Substitutions in a minibinder against GlmU

The target is the bifunctional protein GlmU from Actinomycetota, possibly a single domain of it.

Target sequence: MPHLSYVGDATIGEYSNIGAASVFVNYDGQDKHHTTIGSHCRTGSDNMFVAPVTVGDGAYTAAGSVITKDVPPGSLAVARGQQRNIEGWVARKRPGSAAAKAAEAASRQGESEG

Starting binder: GQEEKEEAFKERLIRQMEEFVELVEEKYGKKADPKKLREYMKQALLIFGSRMAKRHGVDPQIALQIVREFWAAR

The two are predicted to dock like this:
Amino acid sequence: MPHLSYVGDATIGEYSNIGAASVFVNYDGQDKHHTTIGSHCRTGSDNMFVAPVTVGDGAYTAAGSVITKDVPPGSLAVARGQQRNIEGWVARKRPGSAAAKAAEAASRQGESEG
Amino acid sequence: GQEEKEEAFKERLIRQMEEFVELVEEKYGKKADPKKLREYMKQALLIFGSRMAKRHGVDPQIALQIVREFWAAR
């Protein structure tokens, strides 16, 4: 069975919840790449992360997503097909949450309206 | 029932595998050894399918067979 090389190359910030059955793909056939998940993130079940990818603080990803591009802080990424990031989603749908606060702190220089 | 659960699982897995292969090939396809990349994608799909099956209450061997058939056809 393939081993931890698909999982062990992700950095995951504090208080983040990584959905069940998720896989981190860190090898392109030649070089290794790294995925970073921020703090207070909630990634959906059955996700696949294709490095390099940074998921910003307080971001969510939808279940069943194949994530290939960075996810801005506080966004919901929906990537069943072409990845879409819905900015400001966490602030709108989870107001006052720790994730929303983390997203605002991380995005001070480029905060999304939402 | 269990048959409906397995059929829904299979549909979900196949769709996600198709998207995964297309997106990985798009992201990595011109910079890597194609044979090594294909081998790693197959291994990633075997792990993913087994994990997904457990989460959905489906026998992991069903997922492994689905992945092998998917890969052999492509």

All structures and outcomes below were computed from models of the binding interface, and none was measured.

Step 1. The starting design was the first reference, and it received Y28M and L37V. At the end of the binder's first helix, Y28 lay against target D28, H33, V50 and A51 and hydrogen bonded to the A51 backbone, while L37 in the second helix touched target D28. Swapping in the pair was predicted to leave a much weaker binder. Both new side chains reached only target D28. A flexible methionine probably could not replace the broad face of the ring, although the shorter valine may have contributed.

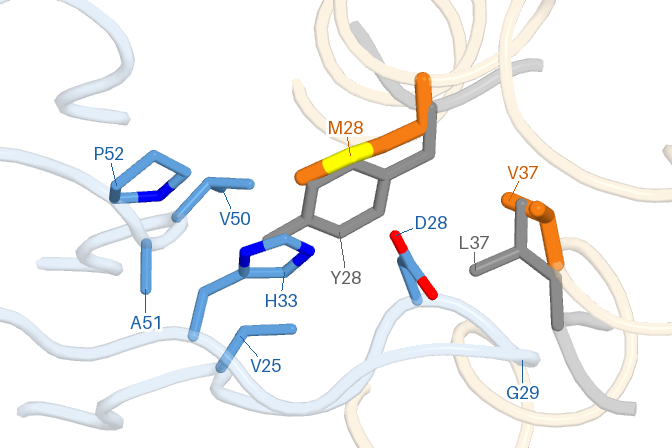
Y28M and L37V near target D28, H33, V50 and A51, with old side chains in gray, new ones in orange and target residues in blue. Only one of the repeated predictions is pictured each time, with dashes for its possible hydrogen bonds; some don't hold up in repeat predictions, and the text doesn't count them.

Step 2. Q16R was combined with Y28F, which removes the tyrosine hydroxyl. Binder Q16, in the first helix, had hydrogen bonded to the backbone of target D46 and rested on G64, and binder Y28 had its bond to target A51. The variant was predicted to bind far worse. It could not be placed reliably on the target, so there were no new contacts to read and no way to divide the blame.

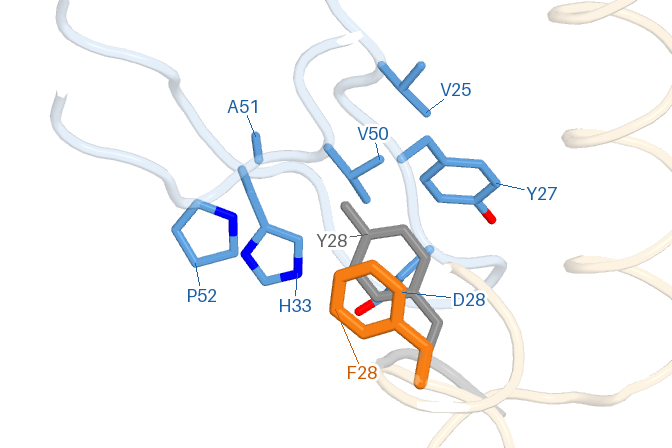
Y28F beside target D28, H33, V50 and A51.

Step 3. Q16E and F20M changed neighboring turns of the first helix, where Q16 met the backbone of target D46 and F20 covered target V25, M48 and V66. The modeling suggested that the pair greatly loosened binding, and it yielded no trustworthy arrangement of the complex. Glutamate lacks the amide's hydrogen bond donor and would bring negative charge near target D46, while methionine gives up a flat ring. Either could have been responsible.

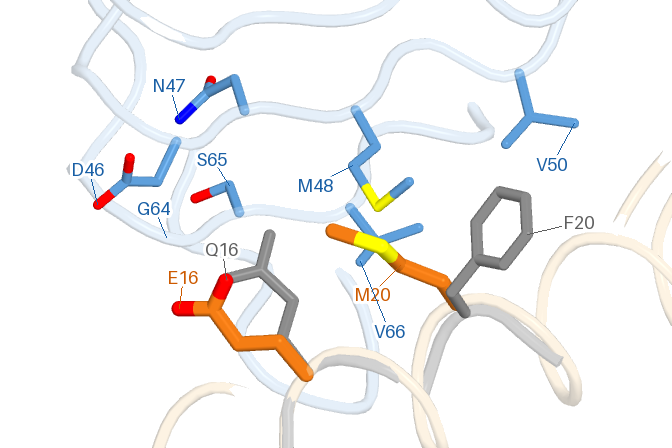
F20M and Q16E laid onto the reference pose, near target D46, M48, G64 and V66.

Step 4. Y28D replaced the ring lying over target V50 and A51, and K36R altered a second-helix lysine that touched target G29. Making both substitutions was expected to give a far weaker binder. Again the binding mode was uncertain. A short carboxylate seemed poorly suited to a partly nonpolar site beside the target's own D28, but its effect was not separated from the arginine's.

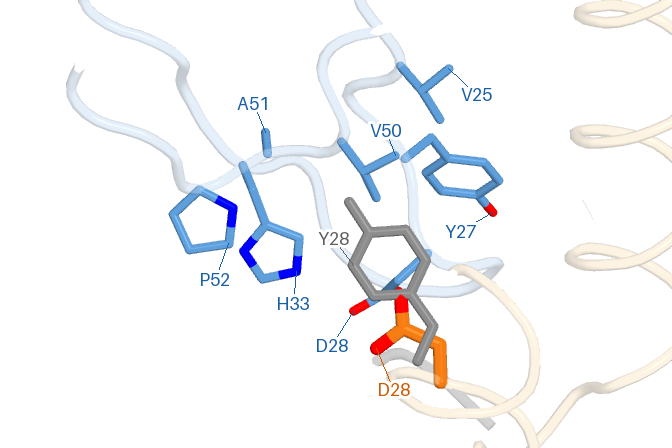
Y28D laid onto the reference pose, near target D28, V50 and A51.

Step 5. K27R was tried alone. This first-helix lysine hydrogen bonded to the backbone of target V50, P52 and T68. The variant probably bound worse, according to the prediction. Arginine kept those bonds and also leaned on P52, but binder Y28 no longer packed against target A51. The compact ammonium group of lysine may have fitted among the backbone carbonyls better than a wide guanidinium did.

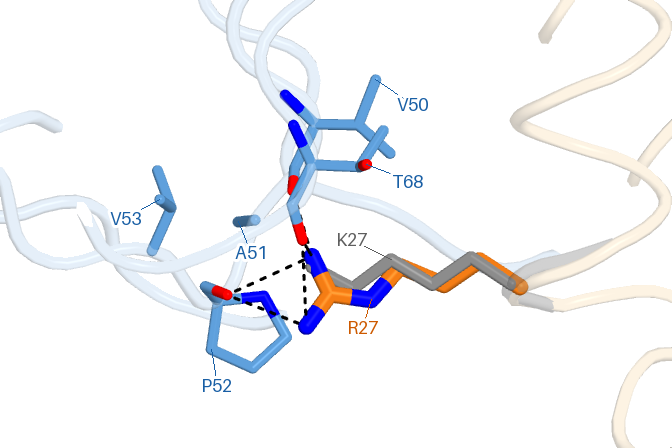
K27R among target V50, P52 and T68.

Step 6. Q43E and A44V were made in the second helix, where Q43 had no lasting contact with the target and A44 just grazed target V25. The modeled complex indicated tighter binding, and this variant became the reference. E43 stayed clear of the target, while V44 brushed target V23, V25 and M48. Binder Q16 gained contact with target M48, and binder F20 lost target V66. Slightly fuller coverage of the nonpolar strands was a plausible cause, but neither substitution was tested alone.

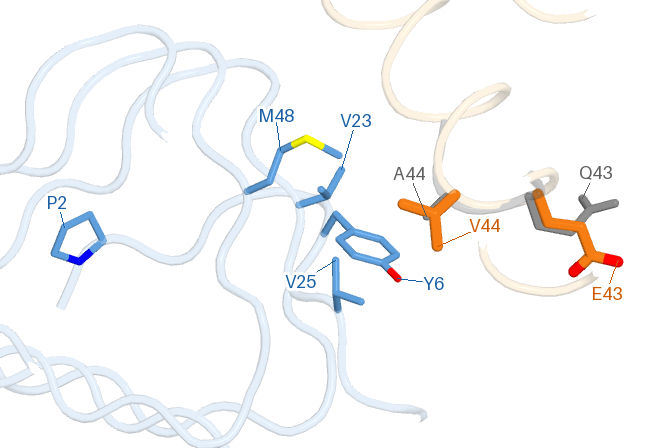
A44V and Q43E with target V23, V25 and M48.

Step 7. G1S changed the binder's N-terminus, which made no stable contact, and Q16L changed the glutamine that now bonded to the backbone of target D46 and G64 and touched M48. Introducing the two was predicted to weaken the binder. S1 remained out of contact, and L16 merely rested on G64. Losing the amide was the likelier cause, since leucine cannot satisfy exposed backbone groups.

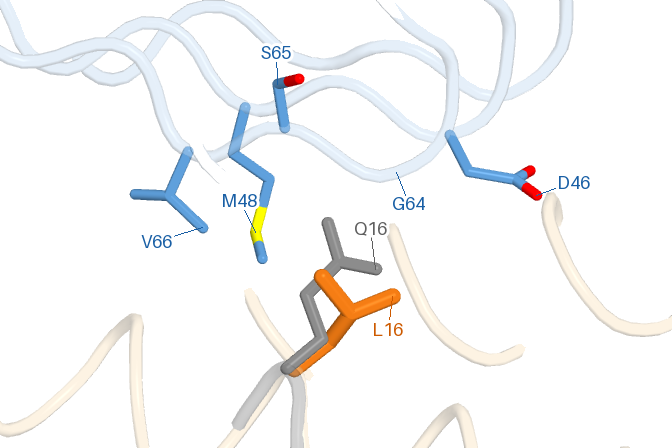
Q16L near target D46, M48 and G64.

Step 8. F20I and L37T came next. In the reference, F20 sat on target V25 and M48, and L37 on target D28. This variant was computed to bind far worse. I20 kept only M48, and T37 hydrogen bonded to the backbone of target D28. Binder K27 and V44 gained some packing, but binder Q16 lost its bond to target D46 and its packing on M48 and G64. The smaller, branched isoleucine may have let the helix shift, though the threonine could not be excluded.

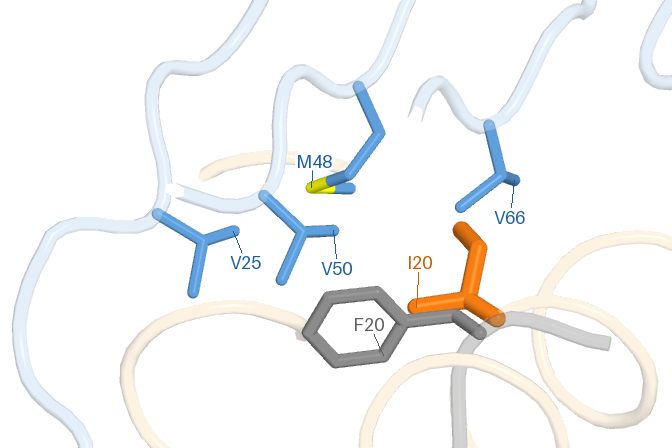
F20I over target V25, M48, V50 and V66.

Step 9. K36H replaced the lysine lying against target G29. The model suggested essentially no change in binding, so the reference stayed. Histidine kept the contact and added a hydrogen bond to the G29 backbone. At this edge of the interface, such a bond may have done little more than replace one to water.

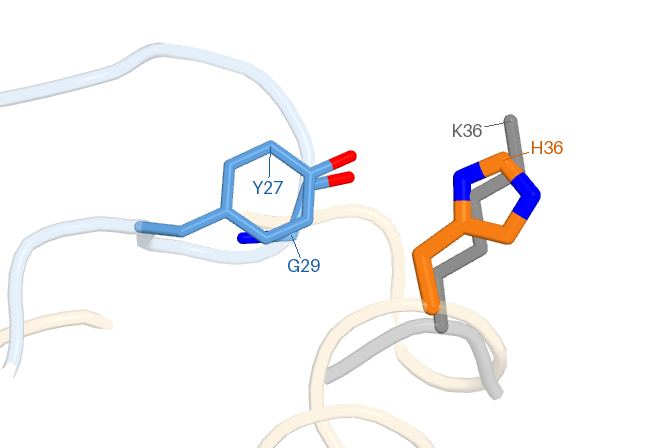
K36H beside target Y27 and G29.

Step 10. L37R and V44W enlarged the leucine touching target D28 and the valine lightly touching target V23, V25 and M48. Together they were expected to make a weaker binder. R37 only skimmed target D28 and G29, forming no salt bridge. W44 pressed against target V23, F24 and V25. Binder Y40 lost target V25, and binder Q16 traded target M48 for V66. The indole may have crowded its neighbors, or the leucine's packing may have been missed.

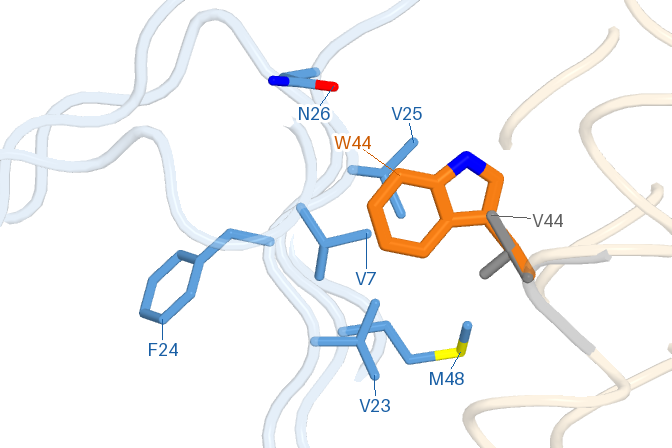
V44W next to target V23, F24 and V25.

Step 11. R51L changed a second-helix arginine that lay against target Y6 and A21 and hydrogen bonded to the S22 backbone. The variant probably bound about as well as the reference in the model, and was not kept. Leucine lost the bond and settled against target L4, S5 and A21. Its nonpolar contacts may have compensated, or the bond may have been worth little.

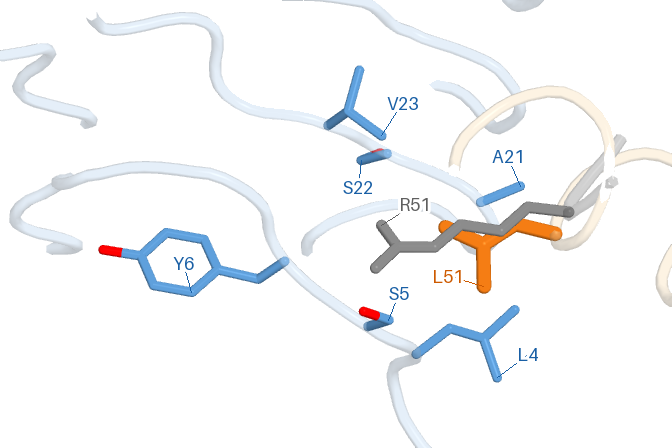
R51L near target L4, S5, A21 and S22.

Step 12. E19V replaced a first-helix glutamate that hydrogen bonded to the backbone of target G81. The modeled complex suggested that this tightened binding, and the variant became the reference. Valine nestled against target V66, R80 and G81, and binder F20 regained target V66. A small nonpolar side chain apparently extended the hydrophobic patch around F20 and avoided the cost of partly burying a carboxylate.

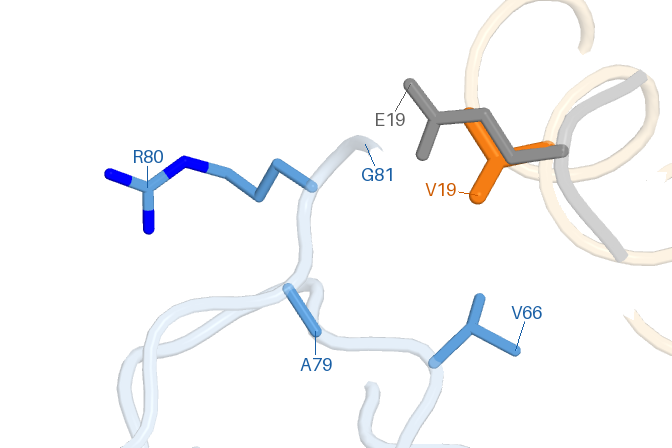
E19V with target V66, R80 and G81.

Step 13. K36Y and L45Q altered second-helix residues that touched target G29 and, faintly, target M48, respectively. Swapping them in was predicted to leave a weaker binder. Y36 reached target Y27 as well as G29, and Q45 had no persistent contact. Binder K31 gained a salt bridge to target D31, but binder L37 lost target D28 and binder R55 lost target A21. These mixed changes did not explain the result. The leucine may have helped hold the binder's own helices together.

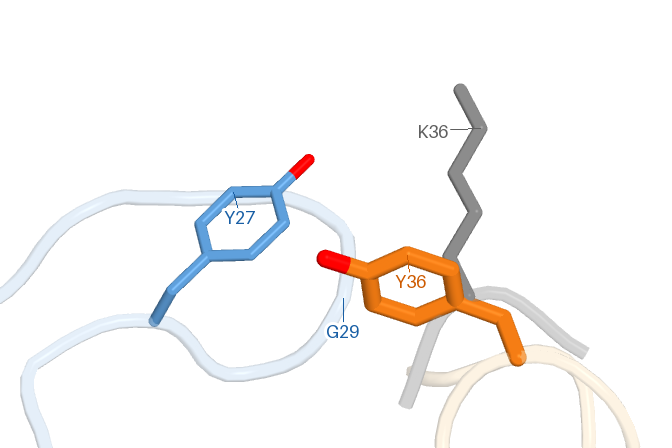
K36Y beside target Y27 and G29.

Step 14. Y28F was now made alone. The tyrosine lay against target Y27, D28, V50 and A51 and bonded to the A51 backbone. The variant was predicted to bind about equally, and the reference was retained. Phenylalanine lost the bond but packed against target D28, H33, V50 and P52. The ring therefore seemed to matter more than the hydroxyl. This cast suspicion on Q16R in step 2, although the background had changed since then.

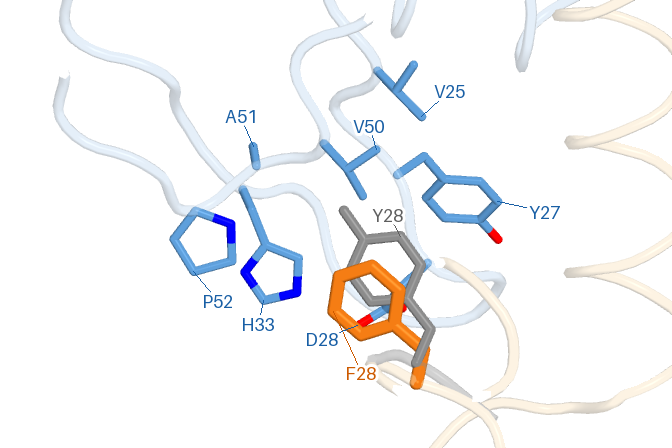
Y28F among target D28, H33, V50 and P52.

Step 15. Y40H and F48Y changed aromatic residues of the second helix. Y40 lay against target Y6, V25 and Y27 and hydrogen bonded to N26 and the surrounding backbone, while F48 covered target V23, D46 and M48. The modeling pointed to much looser binding. H40 kept only its contact with target Y27. Y48 preserved the packing and bonded to the D46 backbone, while binder Q16 lost its own bond there. Histidine was probably too short to sustain the tyrosine's network, and the new hydroxyl may also have displaced Q16.

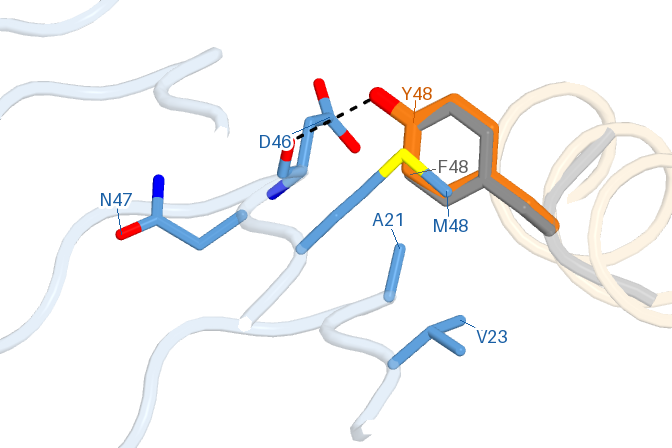
F48Y with target V23, D46 and M48.

Step 16. I47E put a charge in place of the second-helix isoleucine that touched target V7. The substitution was expected to leave an equally good binder, and it was not carried forward. Glutamate made no lasting contact with the target. The V7 contact was presumably peripheral, with room for a charged side chain to face solvent.

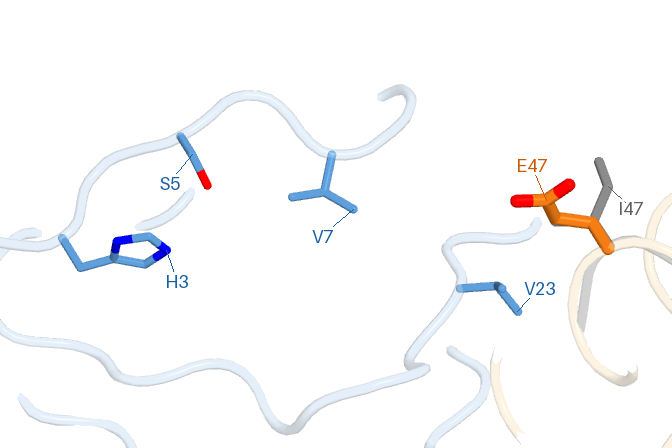
I47E near target V7 and V23.

Step 17. L23M and V24Q changed adjacent first-helix residues, L23 resting on target V66 and T68, and V24 on target V50. This variant probably bound worse, going by the model. M23 kept only T68, and Q24 left V50 to hydrogen bond to the backbone of target Y27. Binder F20 picked up target V50, but binder Y28 lost V50 and A51. The new polar bond apparently did not repay the disturbed nonpolar packing.

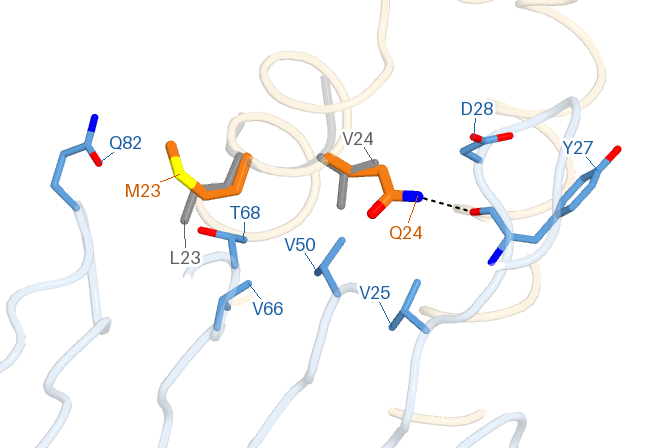
L23M and V24Q near target Y27, V50, V66 and T68.

Step 18. K27S shortened the lysine that bonded to the backbone of target V50, P52 and T68. The modeled complex suggested a large loss of binding. Serine lost those bonds and scarcely reached T68. Taken with step 5, this implied that the site needed a long, probably positive donor, and that lysine's slim tip suited it better than arginine's.

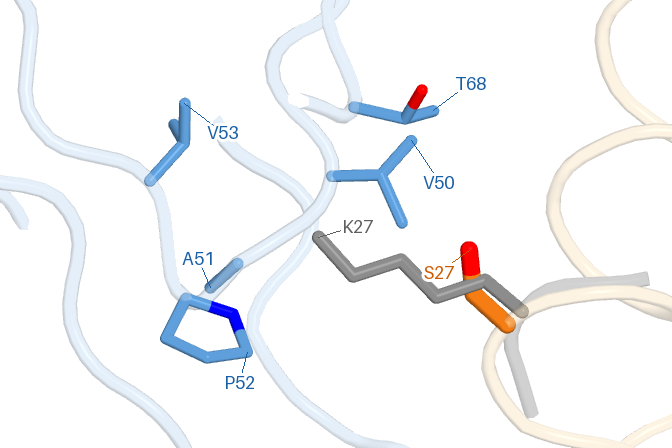
K27S with target V50, P52 and T68.

Step 19. R51K replaced the arginine that now lay against target A21 and V23 and bonded to the S22 backbone. Swapping in lysine was predicted to leave binding about the same, so the reference stood. The packing survived and the hydrogen bond did not. As with leucine in step 11, the aliphatic part of the side chain seemed to be enough.

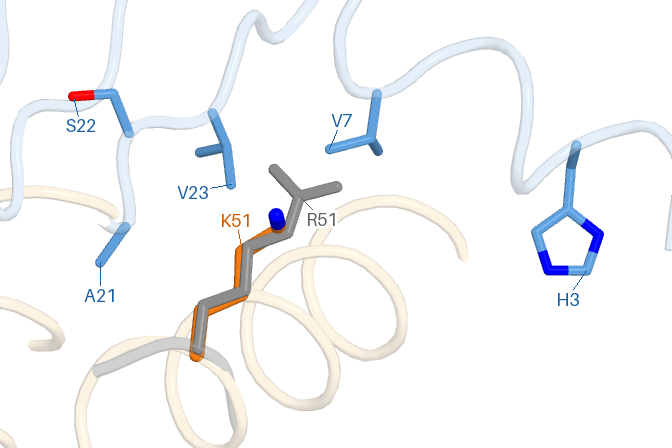
R51K near target A21, S22 and V23.

The best design was the reference from step 12, carrying E19V, Q43E and A44V. It was predicted to bind far better than the start, with a confidently modeled interface.

Final binder: GQEEKEEAFKERLIRQMEVFVELVEEKYGKKADPKKLREYMKEVLLIFGSRMAKRHGVDPQIALQIVREFWAAR

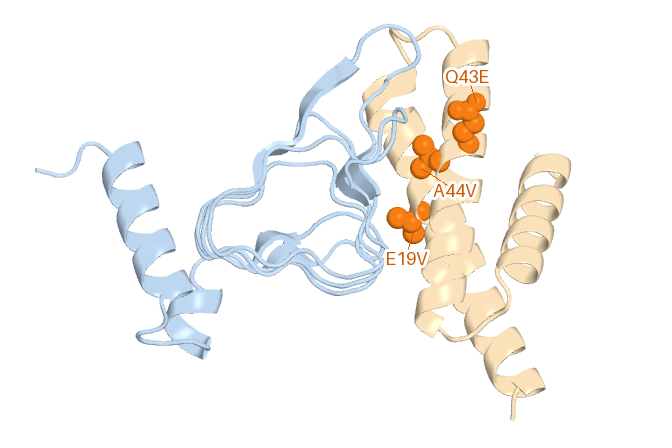
The final complex, with the target in pale blue, the binder in pale orange and side chains that differ from the start as orange spheres.

The predictions favored a binder that covered the target's nonpolar patch at V23, V25, M48, V50 and V66 and satisfied the exposed backbone around it. The clearest preferences, from single substitutions, were lysine at binder position 27 for the backbone of target V50, P52 and T68, and valine over glutamate at position 19, beside target V66. Binder position 28 appeared to need an aromatic ring, either tyrosine or phenylalanine.

Paired substitutions supported, less directly, keeping binder F20, L23, V24, L37 and F48 for packing, the modest V44 between them, and Q16 and Y40 for their hydrogen bonds. Binder M52, R55 and H56 gathered around target D46, with R55 forming a salt bridge, but were never varied. Binder positions 36, 47 and 51 tolerated the single substitutions tried.

The predictions disfavored replacing K27 with serine or arginine, as well as variants that removed the ring at binder position 20 or 28, changed Q16 or Y40, or put tryptophan at 44. A new hydrogen bond was not by itself a predicted gain, least of all when neighboring residues lost their contacts.